Researcher: The surface this binder covers runs from the target's N-terminal tail, along a helix and onto neighbouring strands. The target is a peptidase S24/S26A/S26B/S26C domain-containing protein from Snodgrassella alvi, and the design is a 68-residue minibinder.

Target sequence: MVEVSEKWARNNIGNNLKSISIITASGDSMHPTFHNGDWLFVDQTINFYEGDGIYVFASAIGLKVKRLQRALNGDLWVVSDNKAYTIDVIPKSELDTIKICGKVVATLRLERI

Starting binder: SRKEELKEVLKELEELSKEVKDDKELQRYIKTAMIVVRRAIKNPDDEELLFMVAAFIRTIVEKLEANQ

Folding the sequences together gives this model.
Amino acid sequence: MVEVSEKWARNNIGNNLKSISIITASGDSMHPTFHNGDWLFVDQTINFYEGDGIYVFASAIGLKVKRLQRALNGDLWVVSDNKAYTIDVIPKSELDTIKICGKVVATLRLERI
Amino acid sequence: SRKEELKEVLKELEELSKEVKDDKELQRYIKTAMIVVRRAIKNPDDEELLFMVAAFIRTIVEKLEANQ
Repeated sequence: MVEVSEKWARNNIGNNLKSISIITASGDSMHPTFHNGDWLFVDQTINFYEGDGIYVFASAIGLKVKRLQRALNGDLWVVSDNKAYTIDVIPKSELDTIKICGKVVATLRLERI
Repeated sequence: SRKEELKEVLKELEELSKEVKDDKELQRYIKTAMIVVRRAIKNPDDEELLFMVAAFIRTIVEKLEANQ
């Protein structure tokens, strides 16, 4: 029962929270930008590439959370911030093989007291 | 005041945590939300903290509704 909390959220943040999803990061591919277990706040209204940033997108092998960068020739670079991982390149002619689902707009890592 | 409202939110989350202790995933969201609320009480004008509180509350409500 969270009536006070729900009312507070509606009254204090206004209109746009319905589009925010919270997910947990897994794996190490985005180290040091975020780590396994970090909370990611995803704005689902940004379901298109709007510039360099970290996005959630669907691919043939499932949902991914990676940095996306558009190269000058129009190709899309799929970047793991952990340099042990290779950069994947999606040619501009194949951009329809992925679907951007949202953009990470905040992260939260909890610390011990 | 915003600080007093956040204290009421914290109390409600603490009560919810006791009611759903067998749901480990929901507990993670509730415990995290309580931490962020405590930080917001100390900095009630920090808009990023307030954004995170609201986002966690909405997600917790959605999870509770999905369990019905």

How do they fit together?

Modeller: All structures and binding effects here are computed predictions, not measurements. The binder's first helix lies against target V2, V4, S5 and W8, and its second against I22, W39 and L110. Its third spans the target's helix and strands, from W8 to F41. Each variant is compared with the parent sequence, the best design up to that point.

Researcher: Binder E12, in helix 1, touches target V2 and V4 and hydrogen-bonds to S5 and the backbone of V4 and S5. Is E12->K predicted to be the better binder?

Modeller: No, it is predicted to be worse, so E12 stays. Lysine touches only target M1. The likely reason is that its amine cannot accept the hydrogen bonds that the carboxylate takes from the start of the target's helix.

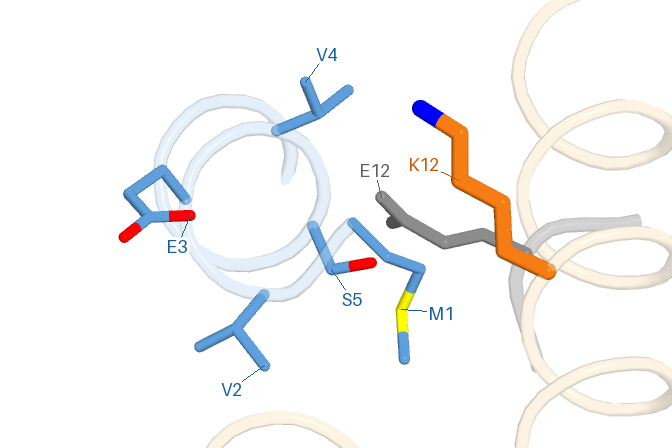
Binder E12->K beside target M1 to S5, with the old side chain gray, the new one orange and target residues blue. Each close-up shows one of several predicted models, with close polar atoms joined by dashes; the discussion ignores those that don't recur across predictions.

Researcher: One variant combines T32->A in helix 2 with M52->F, R58->L and E62->R in helix 3. T32 hydrogen-bonds to target W39 and touches L110, M52 meets target F41 and L108, R58 meets target L17 and K18, and E62 has no stable contact. Does the set enhance affinity, reduce it or leave it alone?

Modeller: It is predicted to enhance affinity and becomes the parent sequence. A32 still touches target W39, F52 adds target A106, L58 lies against target A9, R10 and L17, and R62 hydrogen-bonds to the target's I20 backbone. Binder R28 and Y29 gain hydrogen bonds to target T24 and the I22 backbone, respectively. Fuller packing and the new bonds may both help, but no single substitution can take the credit.

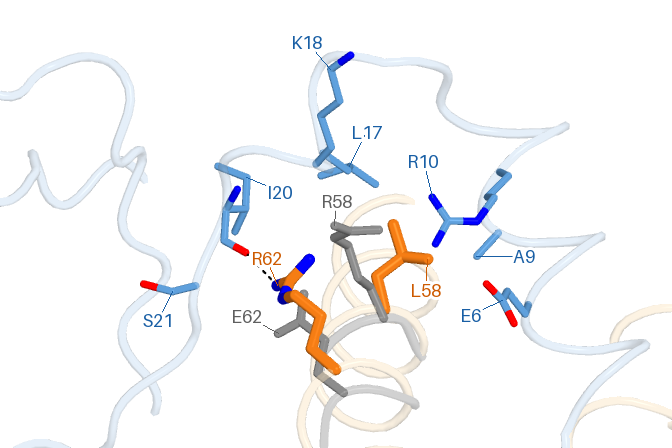
Binder R58->L and E62->R near target A9, R10, L17, K18 and I20.

Researcher: Binder V61, in helix 3, rests against target E6. True or false: V61->I would outperform the parent sequence.

Modeller: False, a tie is predicted, and V61 stays. Isoleucine also reaches target V2, but that extra contact with the tail appears to be worth little.

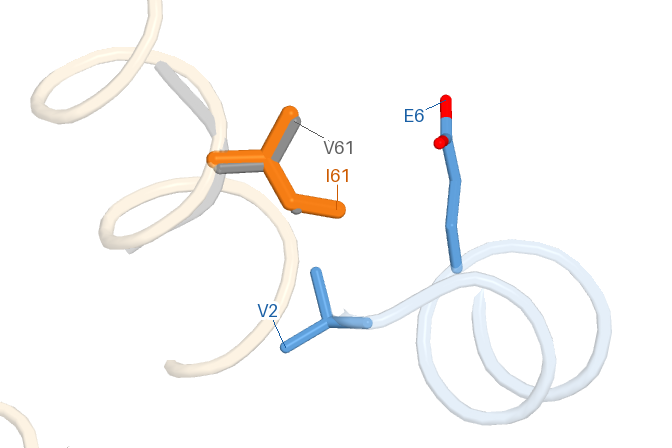
Binder V61->I with target V2 and E6.

Researcher: Binder F52 sits against target F41, A106 and L108. Is F52->E predicted to bind better?

Modeller: No, the prediction is worse. Glutamate keeps target F41 and L108 but loses A106. Placing a charge against this nonpolar patch probably costs it favorable contact with water.

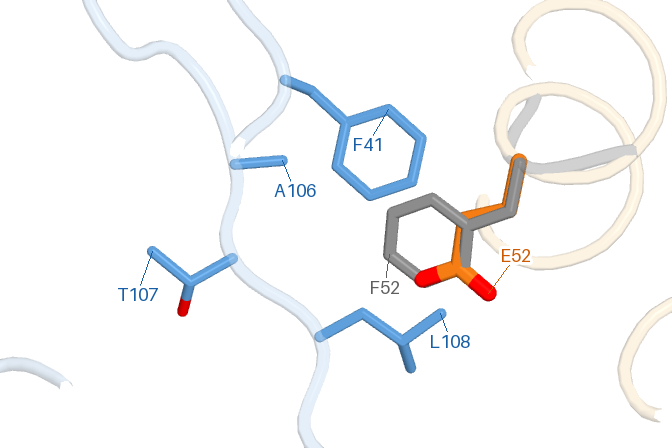
Binder F52->E with target F41, A106 and L108.

Researcher: In helix 3, binder I57 touches target S5, W8 and A9. How would you classify I57->V?

Modeller: Neutral for predicted affinity, so I57 stays. The shorter valine loses target W8, perhaps cheaply because several other binder residues still surround that ring.

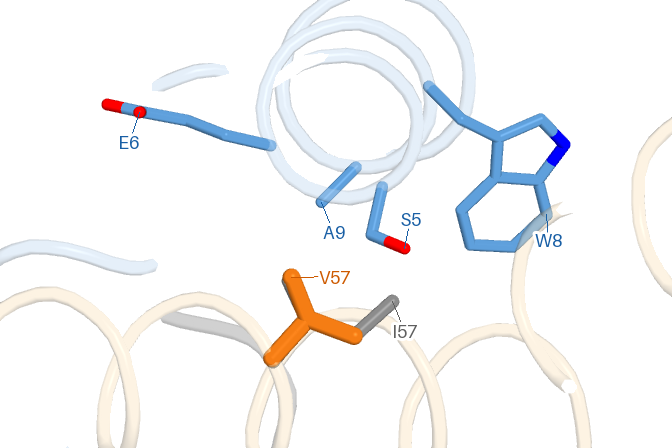
Binder I57->V with target S5, W8 and A9.

Researcher: Binder V36, in helix 2, only grazes target L108 and L110. True or false: V36->E would beat the parent sequence.

Modeller: False, it is expected to underperform. Glutamate lies against target L108, and binder R39 gains a salt bridge to target E111. However, binder R28 loses its bond to target T24, and binder I35 loses target L110. A carboxylate beside these leucines may unsettle the helix's fit.

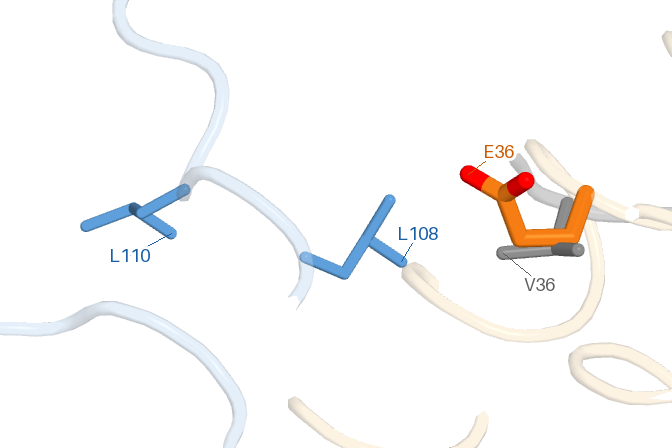
Binder V36->E with target L108 and L110.

Researcher: Binder L64, late in helix 3, brushes target M1 and V2. Is L64->A predicted to be better?

Modeller: No, it is predicted to be comparable, and L64 stays. Alanine has no lasting contact with the target, which suggests the leucine contributes little.

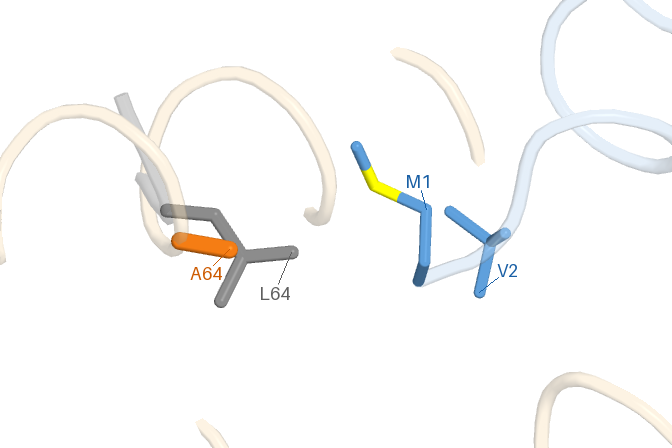
Binder L64->A with target M1 and V2.

Researcher: Binder T59, in helix 3, touches target I22. Is T59->E affinity-enhancing, affinity-reducing or neutral?

Modeller: Affinity-enhancing in the prediction, and this variant becomes the parent sequence. Glutamate keeps the contact and adds a hydrogen bond to the target's I22 backbone. Its greater reach probably lets it accept a bond from an exposed amide on that strand.

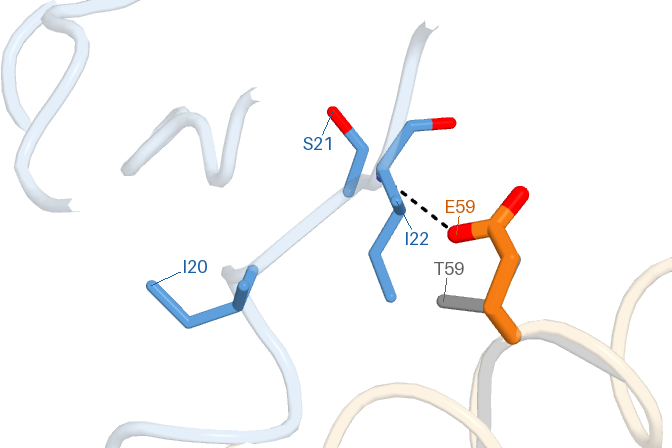
Binder T59->E with target I20, S21 and I22.

Researcher: Binder E8, in helix 1, hardly reaches target V4. True or false: E8->W would bind more strongly.

Modeller: False, the two are predicted to tie, so E8 stays. The new tryptophan does settle against target V4, but may remain too exposed to add much.

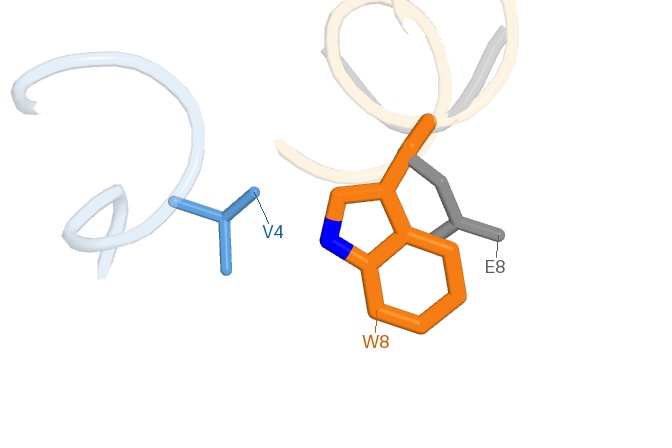
Binder E8->W with target V4.

Researcher: Binder L58 now contacts target A9 and R10. Is L58->Y predicted to be the better binder?

Modeller: No, it is predicted to be about equal, and L58 stays. Tyrosine touches target A9, L17 and K18 and hydrogen-bonds to N15 and the backbone of R10 and G14. Losses elsewhere may offset this: binder E5 no longer bonds to target W8, and binder A54 leaves target A9.

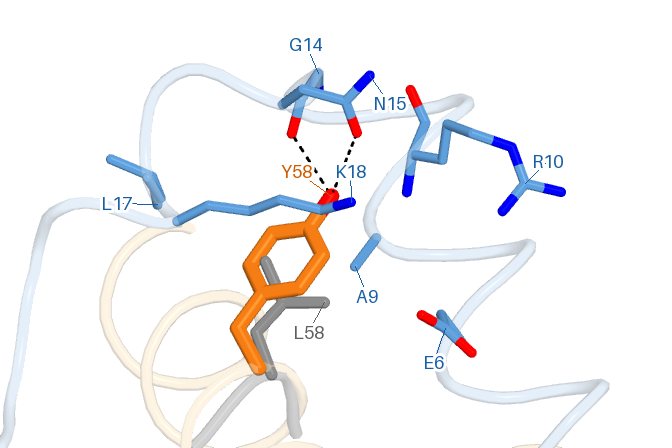
Binder L58->Y with target A9, R10, G14, N15, L17 and K18.

Researcher: Binder A54, in helix 3, nestles against target A9 and I13. Which class does A54->S fall into?

Modeller: Its computed effect is neutral, so A54 stays. Serine holds the same contacts, presumably because it is small enough for the same space.

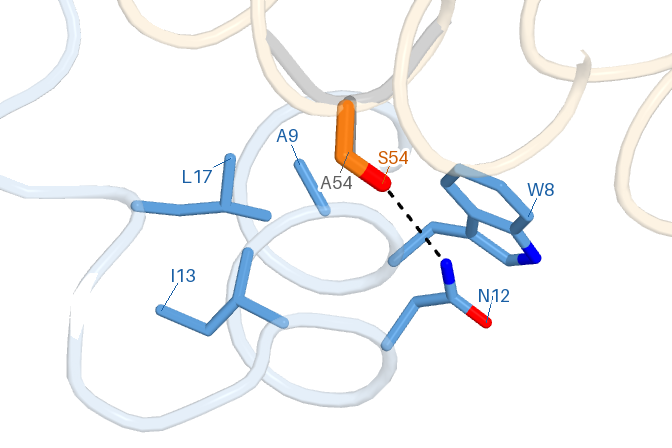
Binder A54->S with target W8, A9, N12 and I13.

Researcher: Binder E19, in helix 1, skims target M1. True or false: E19->Q would outperform the parent sequence.

Modeller: False, they are modelled as level, and E19 stays. Glutamine hydrogen-bonds to the target's M1 backbone, while binder L16 loses touch with that residue. A bond to a probably mobile chain end may bring little.

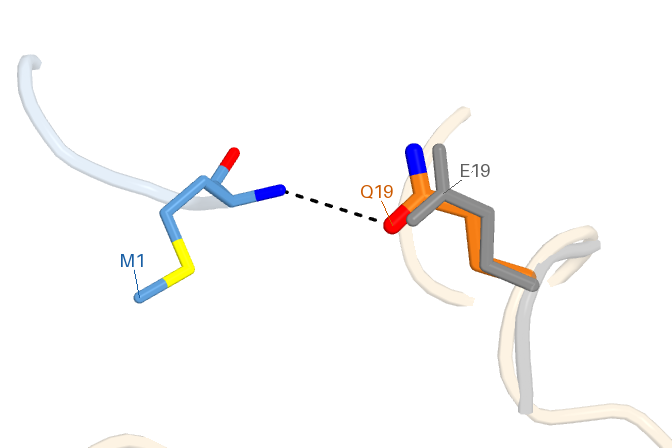
Binder E19->Q with target M1.

Researcher: Binder R28, in helix 2, hydrogen-bonds to target T24 and leans on W39. Is R28->K expected to bind better?

Modeller: No, comparable binding is expected, so R28 stays. Lysine keeps target W39 but drops the bond to T24, and binder E8 gains contact with target V4. That hydrogen bond seems dispensable.

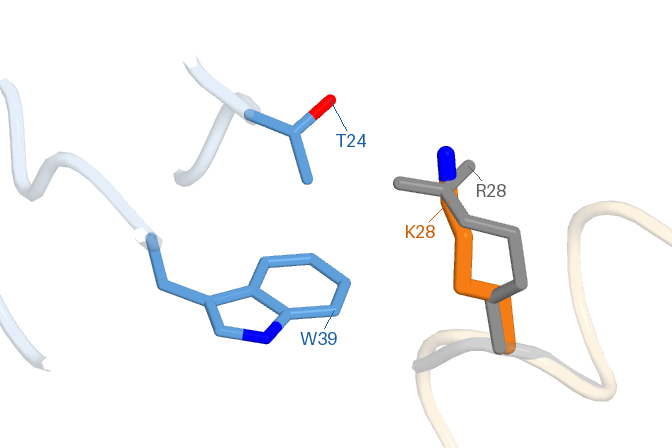
Binder R28->K with target T24 and W39.

Researcher: Take R2->Q, E12->R, F51->L and F56->W together. In helix 1, R2 grazes target N12, and E12 bonds to target V4 and S5. In helix 3, F51 meets target L17 and F41, and F56 meets target I22, W39 and F41. How is this variant classified?

Modeller: Strongly affinity-reducing, by prediction. The binder cannot be placed reliably on the target, so there are no contacts to explain it. Reversing the charge at binder position 12 and resizing both phenylalanines are plausible causes, but their effects cannot be separated.

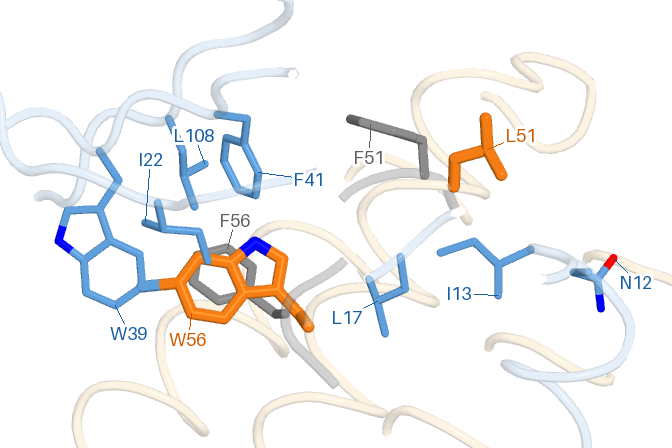
Binder F56->W and F51->L with target L17, I22, W39 and F41.

Researcher: Another variant joins E12->H, R28->Q, A55->L and L64->F. E12 bonds to target V4 and S5, R28 bonds to target T24, A55 in helix 3 touches target F41, and L64 brushes target V2. True or false: it would beat the parent sequence.

Modeller: False, it is predicted to fall far short. H12 bonds to target S5 but loses the backbone bonds, and Q28 loses target T24. L55 reaches target I13, I20 and F41, and F64 rests on target V2. The lost backbone bonds and crowding at binder position 55 could both matter, though neither is isolated here.

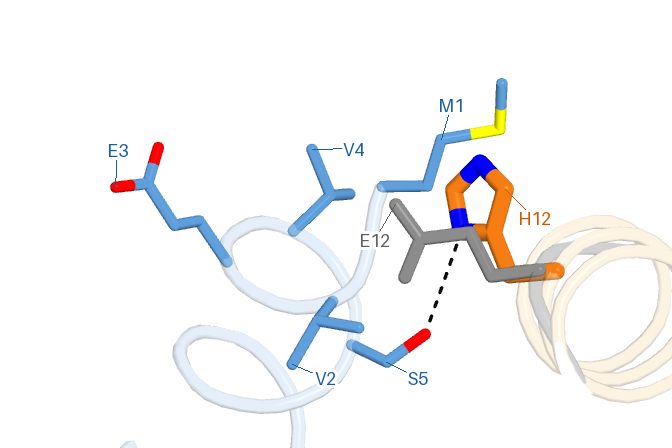
Binder E12->H with target M1, V2, V4 and S5.

Researcher: Binder E5, in helix 1, lies against target W8 and hydrogen-bonds to it. Is E5->I predicted to be better?

Modeller: No, it is predicted to be similar, and E5 stays. Isoleucine touches the ring without the bond, while binder A54 gains contact with that ring and binder V9 loses it. Nonpolar contact seems sufficient here.

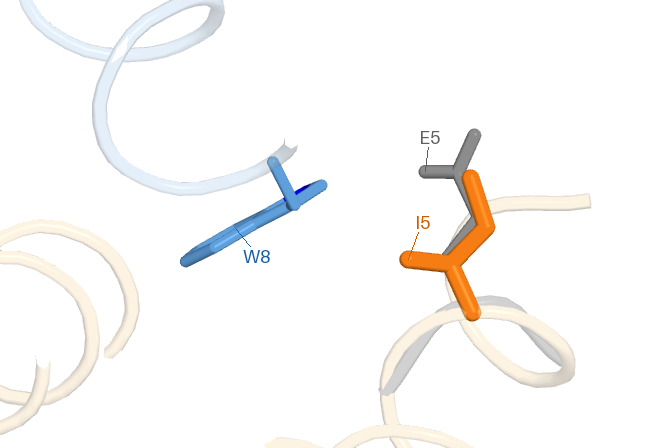
Binder E5->I with target W8.

Researcher: Consider E5->K, R39->F, F52->L and L58->R. E5 bonds to target W8, and R39 in helix 2 skims target R109 and L110. F52 covers target F41, A106 and L108, and L58 touches target A9 and R10. Is the set enhancing, reducing or neutral?

Modeller: It greatly reduces predicted affinity. K5 loses the hydrogen bond, F39 finds no stable partner, and L52 loses target A106. R58 shifts to target I13 and K18 and bonds to the L17 backbone, while binder F51 loses target F41. Thinner packing around F41 may contribute, but the blame cannot be pinned on one substitution.

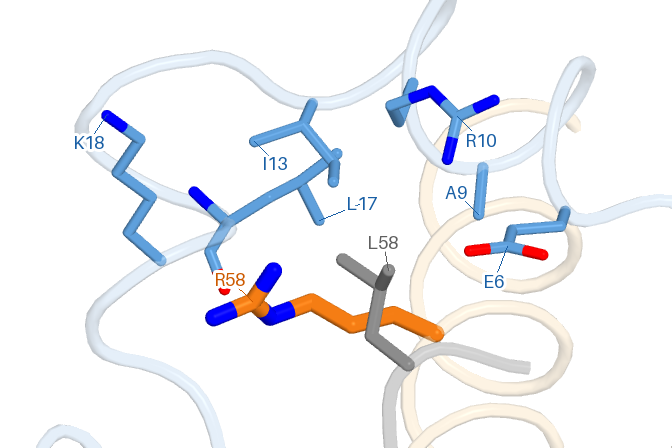
Binder L58->R with target A9, R10, I13, L17 and K18.

Researcher: Binder A55 touches target F41. True or false: A55->L alone would outperform the parent sequence.

Modeller: False, it is predicted to bind less well. Leucine adds target I13 and I20, but binder L16, R28 and F51 lose their packing against target M1, W39 and F41, respectively. The larger side chain probably acts as a wedge between the surfaces.

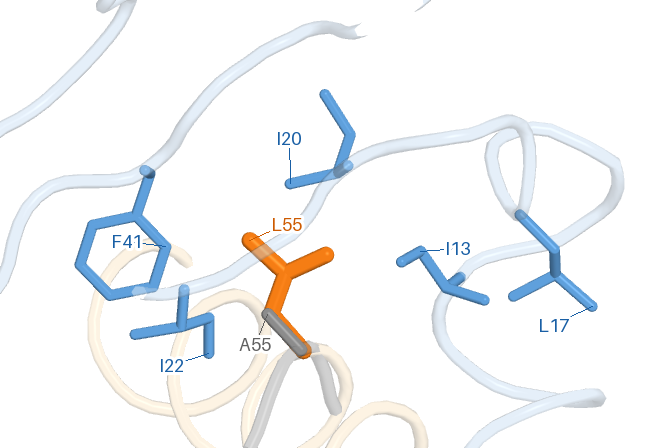
Binder A55->L with target I13, I20 and F41.

Researcher: Which design comes out best overall?

Modeller: The one carrying T32->A, M52->F, R58->L, T59->E and E62->R. It is predicted to bind far better than the starting design, and its interface is modelled with confidence.

Final binder: SRKEELKEVLKELEELSKEVKDDKELQRYIKAAMIVVRRAIKNPDDEELLFFVAAFILEIVRKLEANQ

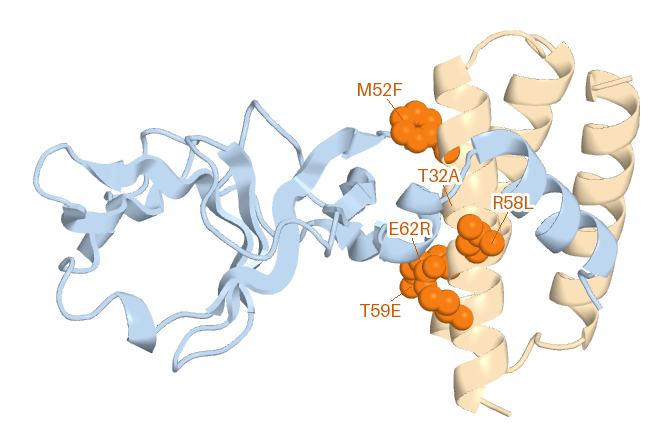
The final complex, with the target pale blue, the binder pale orange and side chains that differ from the start as orange spheres.

Researcher: What does this target want from a binder?

Modeller: The predictions favor a nonpolar core flanked by hydrogen bonds to the target's backbone. Glutamate suits binder position 12, facing target V4 and S5, and position 59, facing target I22. In the core, binder F51, F52 and F56 gather around target F41, with a small residue at position 55. Binder L6, V9, L50, V53 and I57 surround target W8. Binder A32, F52, L58 and R62 are favored as a group, with their separate shares unknown.

The predictions argue against lysine at binder position 12, glutamate at 36 or 52 beside the target's nonpolar patch, and leucine's bulk at 55. Binder positions 5, 8, 19, 28, 54, 57, 58, 61 and 64 each tolerate a substitution without gain, even where it adds contacts. A new contact seems most promising when it leaves the surrounding fit intact.